# Designing a minibinder against an Aha1-like domain

The target is a protein from Ruaniaceae that contains an Activator of Hsp90 ATPase homologue 1/2-like C-terminal domain.

Target sequence: MSIDHAVADLDAGTITRTIRIEAPIRTVWTALTSAEHIATWWGHPSEFPDGWRAGSLGHFVWEDHTFPVRIDELEPQSAFALTWGDLDTTALEQSAAATQVRFTLAADGDTTTVTVLETGFDRLDAAARRAAMDENTGGWNTVLDALRDYTAGRATPADLQAVR

The starting design is an 83-residue minibinder: MRRRRSVRRARIERSADGRTVYITAVTAEEEDGEEVRRTVLDVRARKDGPAYARVRRGDEPPEERPLSGKALLFLLLFIRRNR

Folding the sequences together gives this model.
Amino acid sequence: MSIDHAVADLDAGTITRTIRIEAPIRTVWTALTSAEHIATWWGHPSEFPDGWRAGSLGHFVWEDHTFPVRIDELEPQSAFALTWGDLDTTALEQSAAATQVRFTLAADGDTTTVTVLETGFDRLDAAARRAAMDENTGGWNTVLDALRDYTAGRATPADLQAVR
Amino acid sequence: MRRRRSVRRARIERSADGRTVYITAVTAEEEDGEEVRRTVLDVRARKDGPAYARVRRGDEPPEERPLSGKALLFLLLFIRRNR
Repeated sequence: MSIDHAVADLDAGTITRTIRIEAPIRTVWTALTSAEHIATWWGHPSEFPDGWRAGSLGHFVWEDHTFPVRIDELEPQSAFALTWGDLDTTALEQSAAATQVRFTLAADGDTTTVTVLETGFDRLDAAARRAAMDENTGGWNTVLDALRDYTAGRATPADLQAVR
Repeated sequence: MRRRRSVRRARIERSADGRTVYITAVTAEEEDGEEVRRTVLDVRARKDGPAYARVRRGDEPPEERPLSGKALLFLLLFIRRNR
């Protein structure tokens, strides 16, 4: 029995979603933590001048717009966490809408359970919190569905089909 | 199972100076193969400023509200997946 839709807790300021993907954890991990794959399945390039590692500062990119990002945790095949700000803000500390996102992965044979948790909405006043959480709750439904579609049935990372 | 949403039209345009992006999307909800609601979404996003959305659901009055830049990433993915 699984709950496959994102759940928001307005008082706690948290959004969570758990899905099961018919792909081994190494495939899911690669899709989730590779800038080339993310650009393919989610659609935004990433720029991290100091590389993909814990502590790195960078940006998600859409067209000529950027979102400031810090990688907070990068534990292979286990956890990937980041803090991300809003469009075209220059510093995460100055972004009132900055939130933390944490993906955790658990292997179950040849399948993977992925949980996303976004926190930090409790810093917003009630109207802004509700609006942002409504947007991002729907967003995580779309994003994790896309990750599942990109990875399902792919036995190894080499089977992933990044374009470009 | 019986409710579906699809994108009927989507267009992205840019201002001449590149500082503003306009997104127009028309989506439809269907039940049992019959369209029950059509939503028109007009988004305007300025560089270094808030994005705005104007939403018209069926015959209801339009609503305007700010839209986060994060919501733009989600919206673009949603449109791509629901064509």

The target site combines aromatic strand residues (F60, W62, H65, F67, W84), acidic loops (E63, D64, D86, D88) and helical stretches at T40–W42 and E135–D149. The binder lays its helix across this surface, with strands and loops alongside. All structures and binding outcomes here are computed, and none comes from an experiment.

## K70E/L73F

Consider K70E/L73F, which is predicted to bind far worse than the starting design. In the binder's helix, K70 lies against target F67 and W84 and hydrogen-bonds to T99 and the backbone of W84 and A97, while L73 touches target H44 and F67. The variant cannot be placed reliably on the target. Glutamate cannot donate lysine's hydrogen bonds, and phenylalanine adds bulk, so either could be responsible.

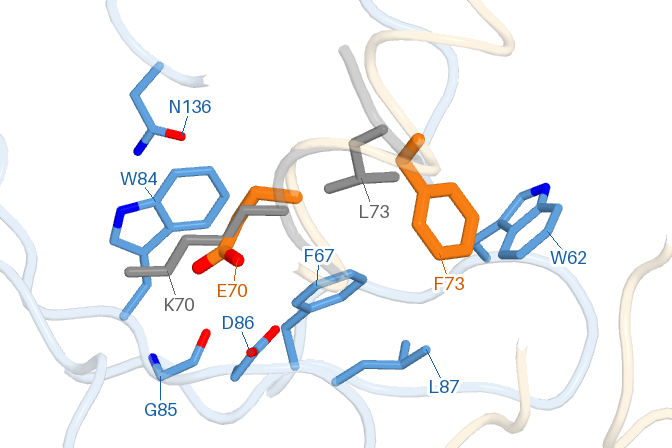
K70E/L73F overlaid on the earlier pose near target F67, W84 and D86, with old side chains gray, new ones orange and target residues blue. In every panel, a dashed line is a polar contact in that particular model; the discussion ignores those that don't recur across predictions.

## A45V

Evaluating A45V gives a predicted improvement in binding. Alanine at this position in the binder's third strand makes no lasting contact, whereas valine reaches target W62 and H65. Its extra methyl groups probably fill space beside those rings, and its branched shape suits a strand. A45V is carried forward in the best design so far.

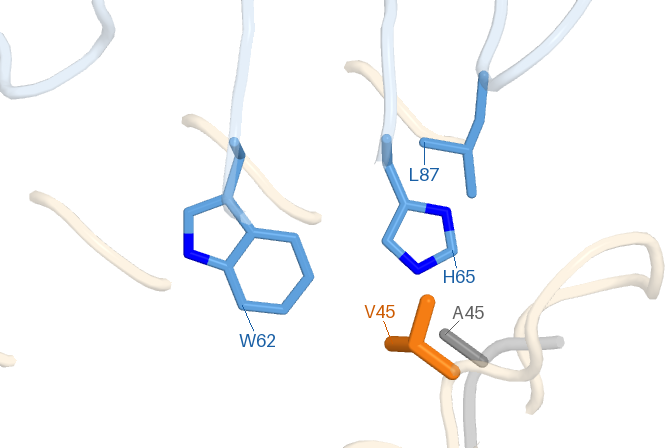
A45V with target W62, H65 and L87.

## L76V

With L76V, the binder is expected to hold about as tightly as the best design so far. Both side chains meet target W62 from the helix, and binder L73 now touches that ring too, perhaps compensating for the shorter valine. Leucine stays.

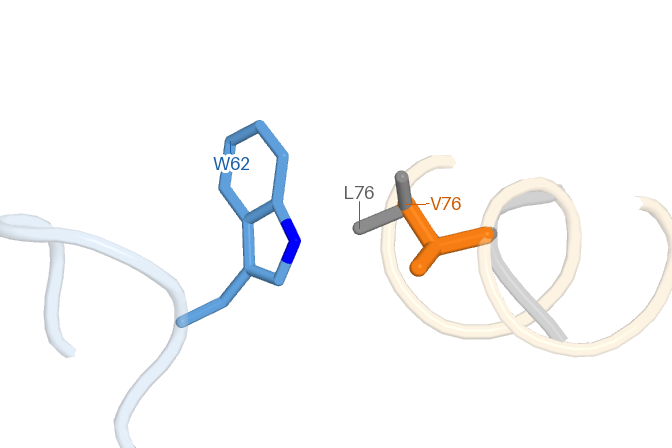
L76V beside target W62.

## G69R/K70S

Now take G69R/K70S, which greatly worsens predicted binding. Early in the binder's helix, G69 makes a backbone hydrogen bond to target D86. Arginine forms a salt bridge with D86 and takes over K70's bonds to target W84, A97 and T99, while serine touches W84 and bonds to N136. The contacts alone do not explain the drop, though arginine may fit lysine's place poorly. Both replacements are discarded.

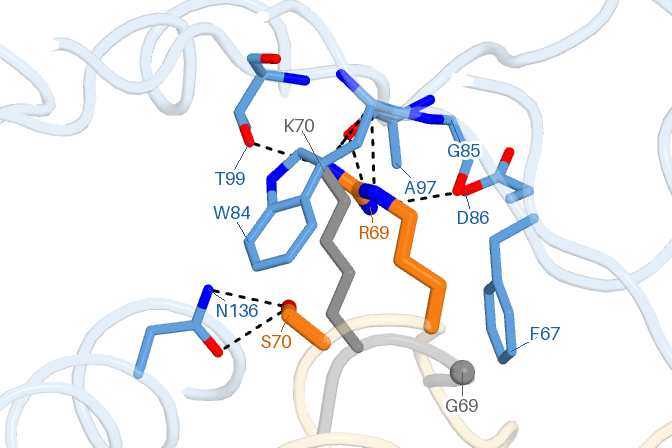
G69R/K70S with target F67, W84, D86, A97, T99 and N136.

## L73Y

Binding is computed for L73Y and comes out far worse. Tyrosine keeps leucine's contacts with target H44 and F67, reaches W62 and W84, and hydrogen-bonds to W42. Elsewhere, however, binder R14 loses its salt bridges to target E63 and D64, and binder V21 leaves W62. The large ring probably pushes the binder's strands away from the target, so leucine stays.

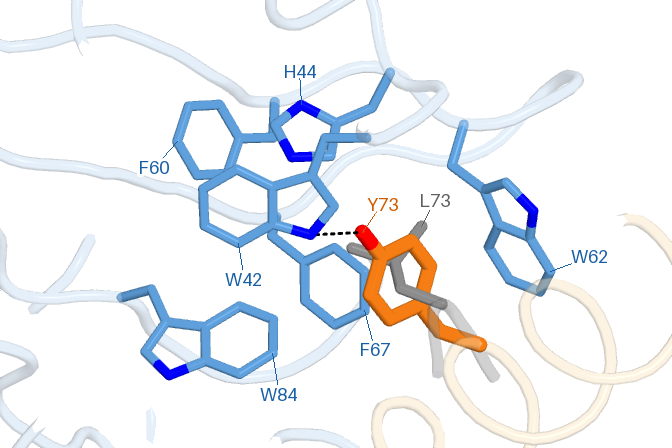
L73Y among target W42, H44, F60, W62, F67 and W84.

## R46A

Next is R46A, predicted to bind about as well as the best design so far. This binder loop position only grazes target H65 with either side chain, suggesting that arginine contributes little. Binder K47 gains a salt bridge to target D64 without evident benefit, and the replacement is not kept.

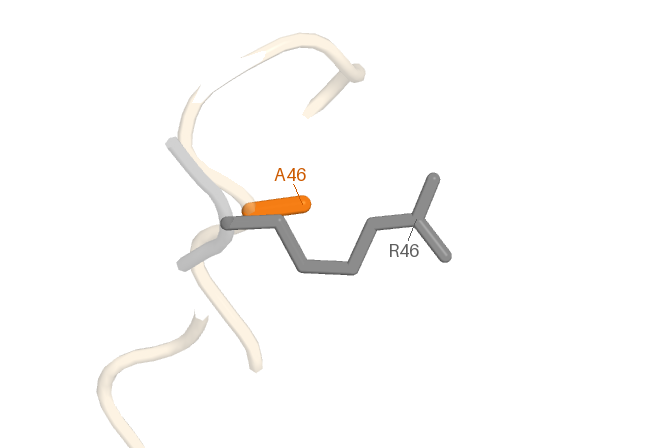
R46A, with no target residue close enough to draw.

## R65K

Consider R65K, which leaves predicted binding about the same. Arginine in the binder's fifth strand forms a salt bridge with target E135, while lysine has no persistent partner. The bridge therefore appears dispensable, as solvent-exposed ion pairs often are. The best design so far is unchanged.

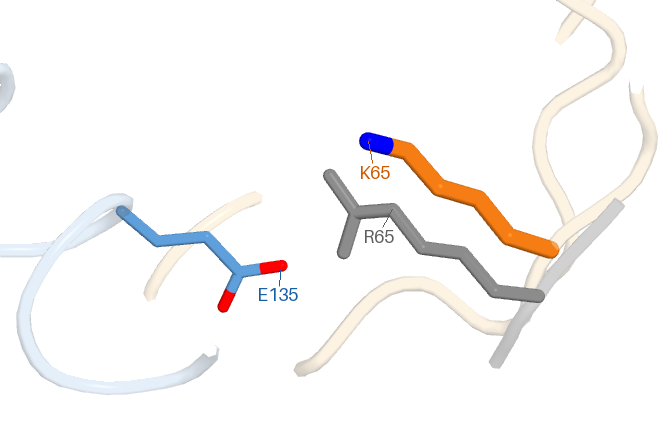
R65K near target E135.

## V45F/K47T

Evaluating V45F/K47T gives weaker predicted binding. Phenylalanine loses valine's contacts with target W62 and H65, perhaps because it is too large for the space. In the adjoining binder loop, threonine touches H65 but lacks lysine's hydrogen bond to the target D64 backbone. Either loss could matter, and neither replacement is kept.

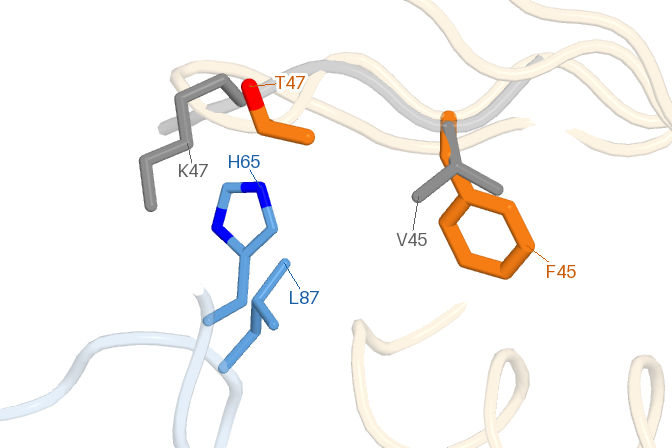
V45F/K47T near target H65 and L87, with the old binder overlaid on the new pose.

## V21I/A51V

With V21I/A51V, the binder is expected to hold more tightly than the best design so far. In its second strand, isoleucine preserves valine's contact with target W62 and extends to E63. Loop position 51, previously out of contact, now brushes target L87. Binder K47, L67 and K70 gain contacts with target H65, E135 and F67 respectively, although K70 loses its bond to W84. Slightly larger nonpolar side chains may make a snugger fit, but the credit cannot be divided. Both are carried forward.

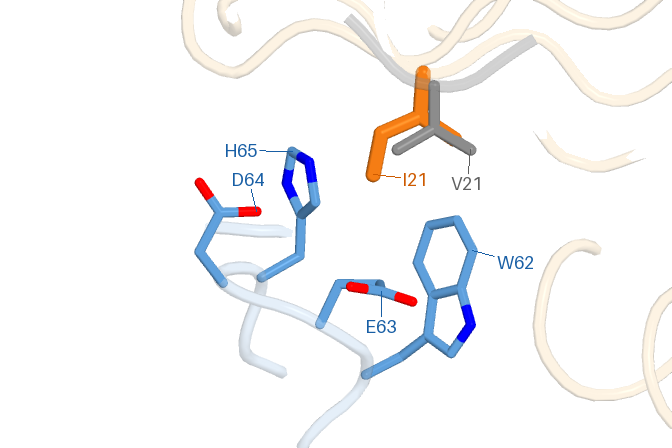
V21I with target W62, E63, D64 and H65.

## R8E/V55I

Now take R8E/V55I, which makes little difference to predicted binding. These positions, in the binder's first and fourth strands, have no lasting target contact before or after, which probably explains why even a charge reversal is tolerated. Neither replacement is adopted.

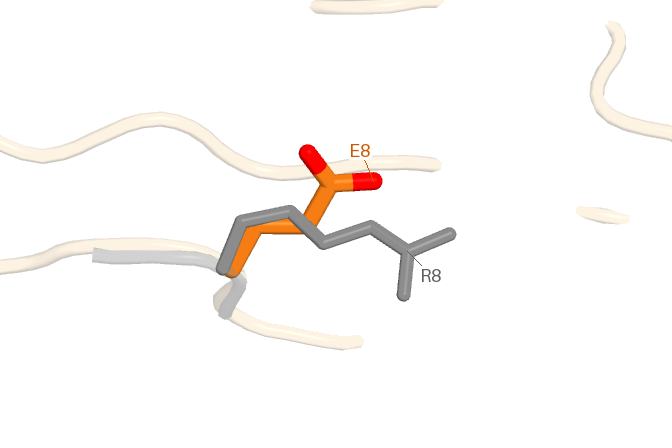
R8E, with no target residue within drawing range.

## L67F

Binding is computed for L67F and is essentially unchanged. In the loop preceding the binder's helix, both side chains rest against target E135, and binder P66 gains a contact with target A131. An aromatic ring seems to offer no advantage beside this glutamate, so leucine stays.

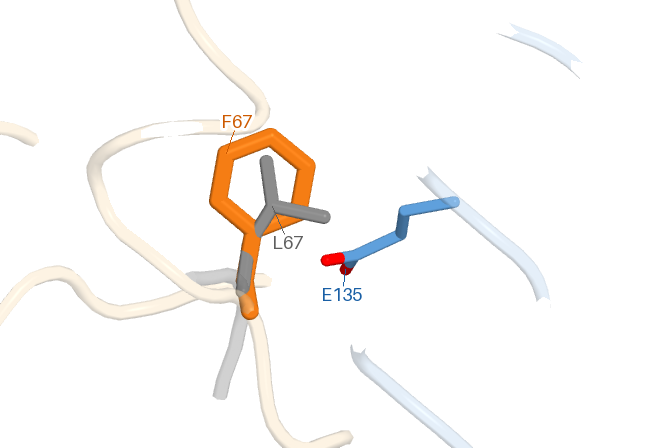
L67F beside target E135.

## T27I/R65K

Next is T27I/R65K, predicted to roughly match the best design so far. Neither binder strand position contacts the target steadily in either design; R65 has already lost its salt bridge. Some contacts shift elsewhere, including the loss of binder L67 against target E135, with little net effect. The pair is not kept.

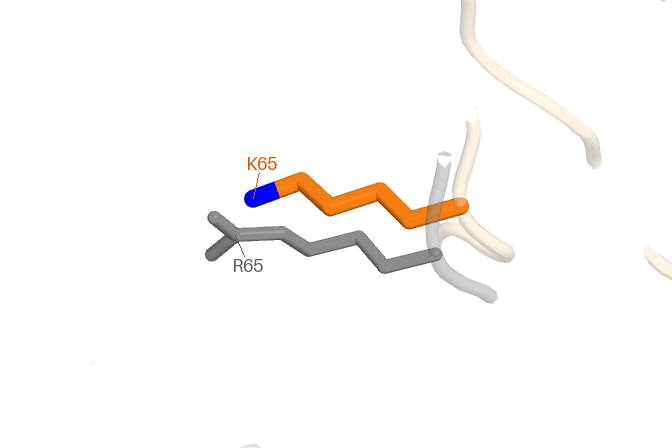
R65K, with no target residue near enough to show.

## R46K/G69Y

Consider R46K/G69Y, which worsens predicted binding. Binder position 46 still only skims target H65. Tyrosine lies against target F67, W84, D86 and L87, but glycine's backbone bond to D86 disappears, as do the contacts of binder K70 and L73 with target F67 and F60. Crowding at position 69 is a plausible cause, although it is not tested alone. Both replacements are discarded.

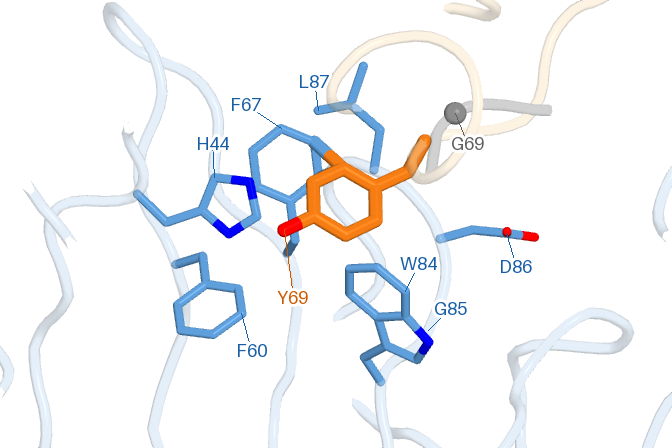
G69Y with target F67, W84, D86 and L87.

## L76V/R83A

Evaluating L76V/R83A gives weaker predicted binding. Valine still touches target W62, and the binder's last residue has no steady contact as arginine or alanine, so the contacts do not explain the result. L76V was neutral in an earlier design, leaving R83A, the combination or the changed background as possible causes. The pair is dropped.

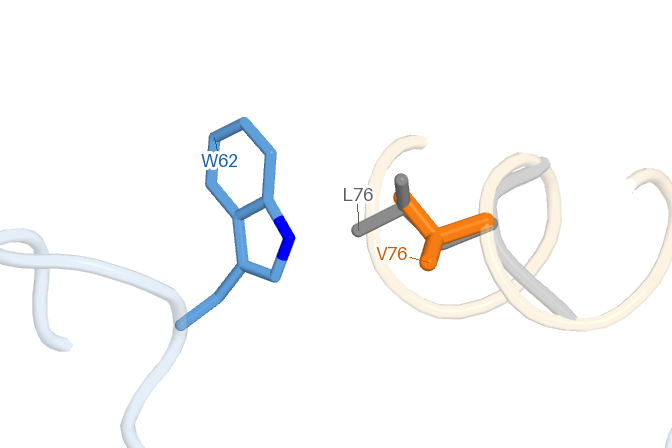
L76V next to target W62.

## L76P/L77A

With L76P/L77A, the binder is expected to hold far more loosely than the best design so far. Proline touches target G43, H44 and W62, but tends to distort a helix. Alanine contacts target W42, including through a backbone hydrogen bond, yet gives up leucine's reach to T142, V143 and A146. Helix strain and lost nonpolar contact may both contribute. Neither replacement is kept.

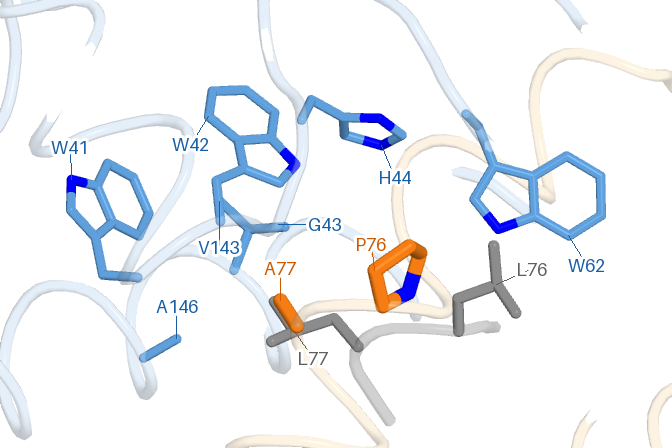
L76P/L77A with target W42, G43, H44, W62, V143 and A146.

## V45I/K47E

Now take V45I/K47E, which worsens predicted binding. Isoleucine keeps valine's contact with target H65 but loses W62. Glutamate loses lysine's hydrogen bond to the target D64 backbone and only grazes H65 and D88; its negative charge probably suits these acidic loops poorly. The two effects cannot be separated, and both replacements are discarded.

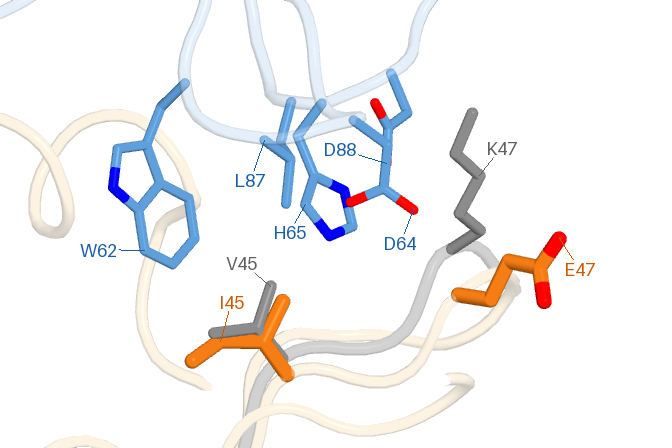
V45I/K47E with target W62, D64, H65 and D88.

## The final design

The best design overall carries V21I/A45V/A51V. It is predicted to bind far better than the start, with a confidently modelled interface.

Final sequence: MRRRRSVRRARIERSADGRTIYITAVTAEEEDGEEVRRTVLDVRVRKDGPVYARVRRGDEPPEERPLSGKALLFLLLFIRRNR

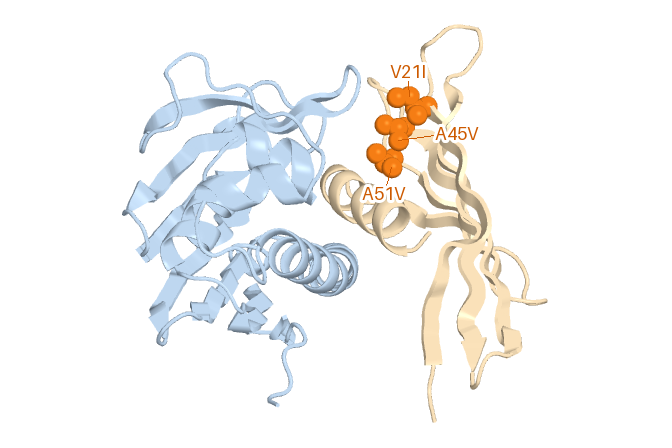
The final complex, with the target pale blue, the binder pale orange and side chains that differ from the start as orange spheres.

## What this target wants from a binder

The predictions favor moderately sized aliphatic side chains around target W62: binder I21, I23, V45, L72 and L76, with V45 the only replacement shown to help on its own. Along the binder's helix, L73 meets target H44, F60 and F67, while F74 and L77 cover the surface around W42 and V143.

The favored polar arrangement has binder G69 bonding to target D86, and K70 reaching A97 and T99. Basic binder residues line the edges: R14 and K47 at the E63–D64 loop, R80 at the T40–W42 backbone and R81 at D149. Many of these roles rest on modelled contacts or paired replacements.

The predictions argue against an aromatic ring at binder position 73. More tentatively, they disfavor bulk at 45 or 69, losing lysine at 47 or 70, proline within the helix and shortening L77. Additional contacts appear to help only when they leave the surrounding interface in place.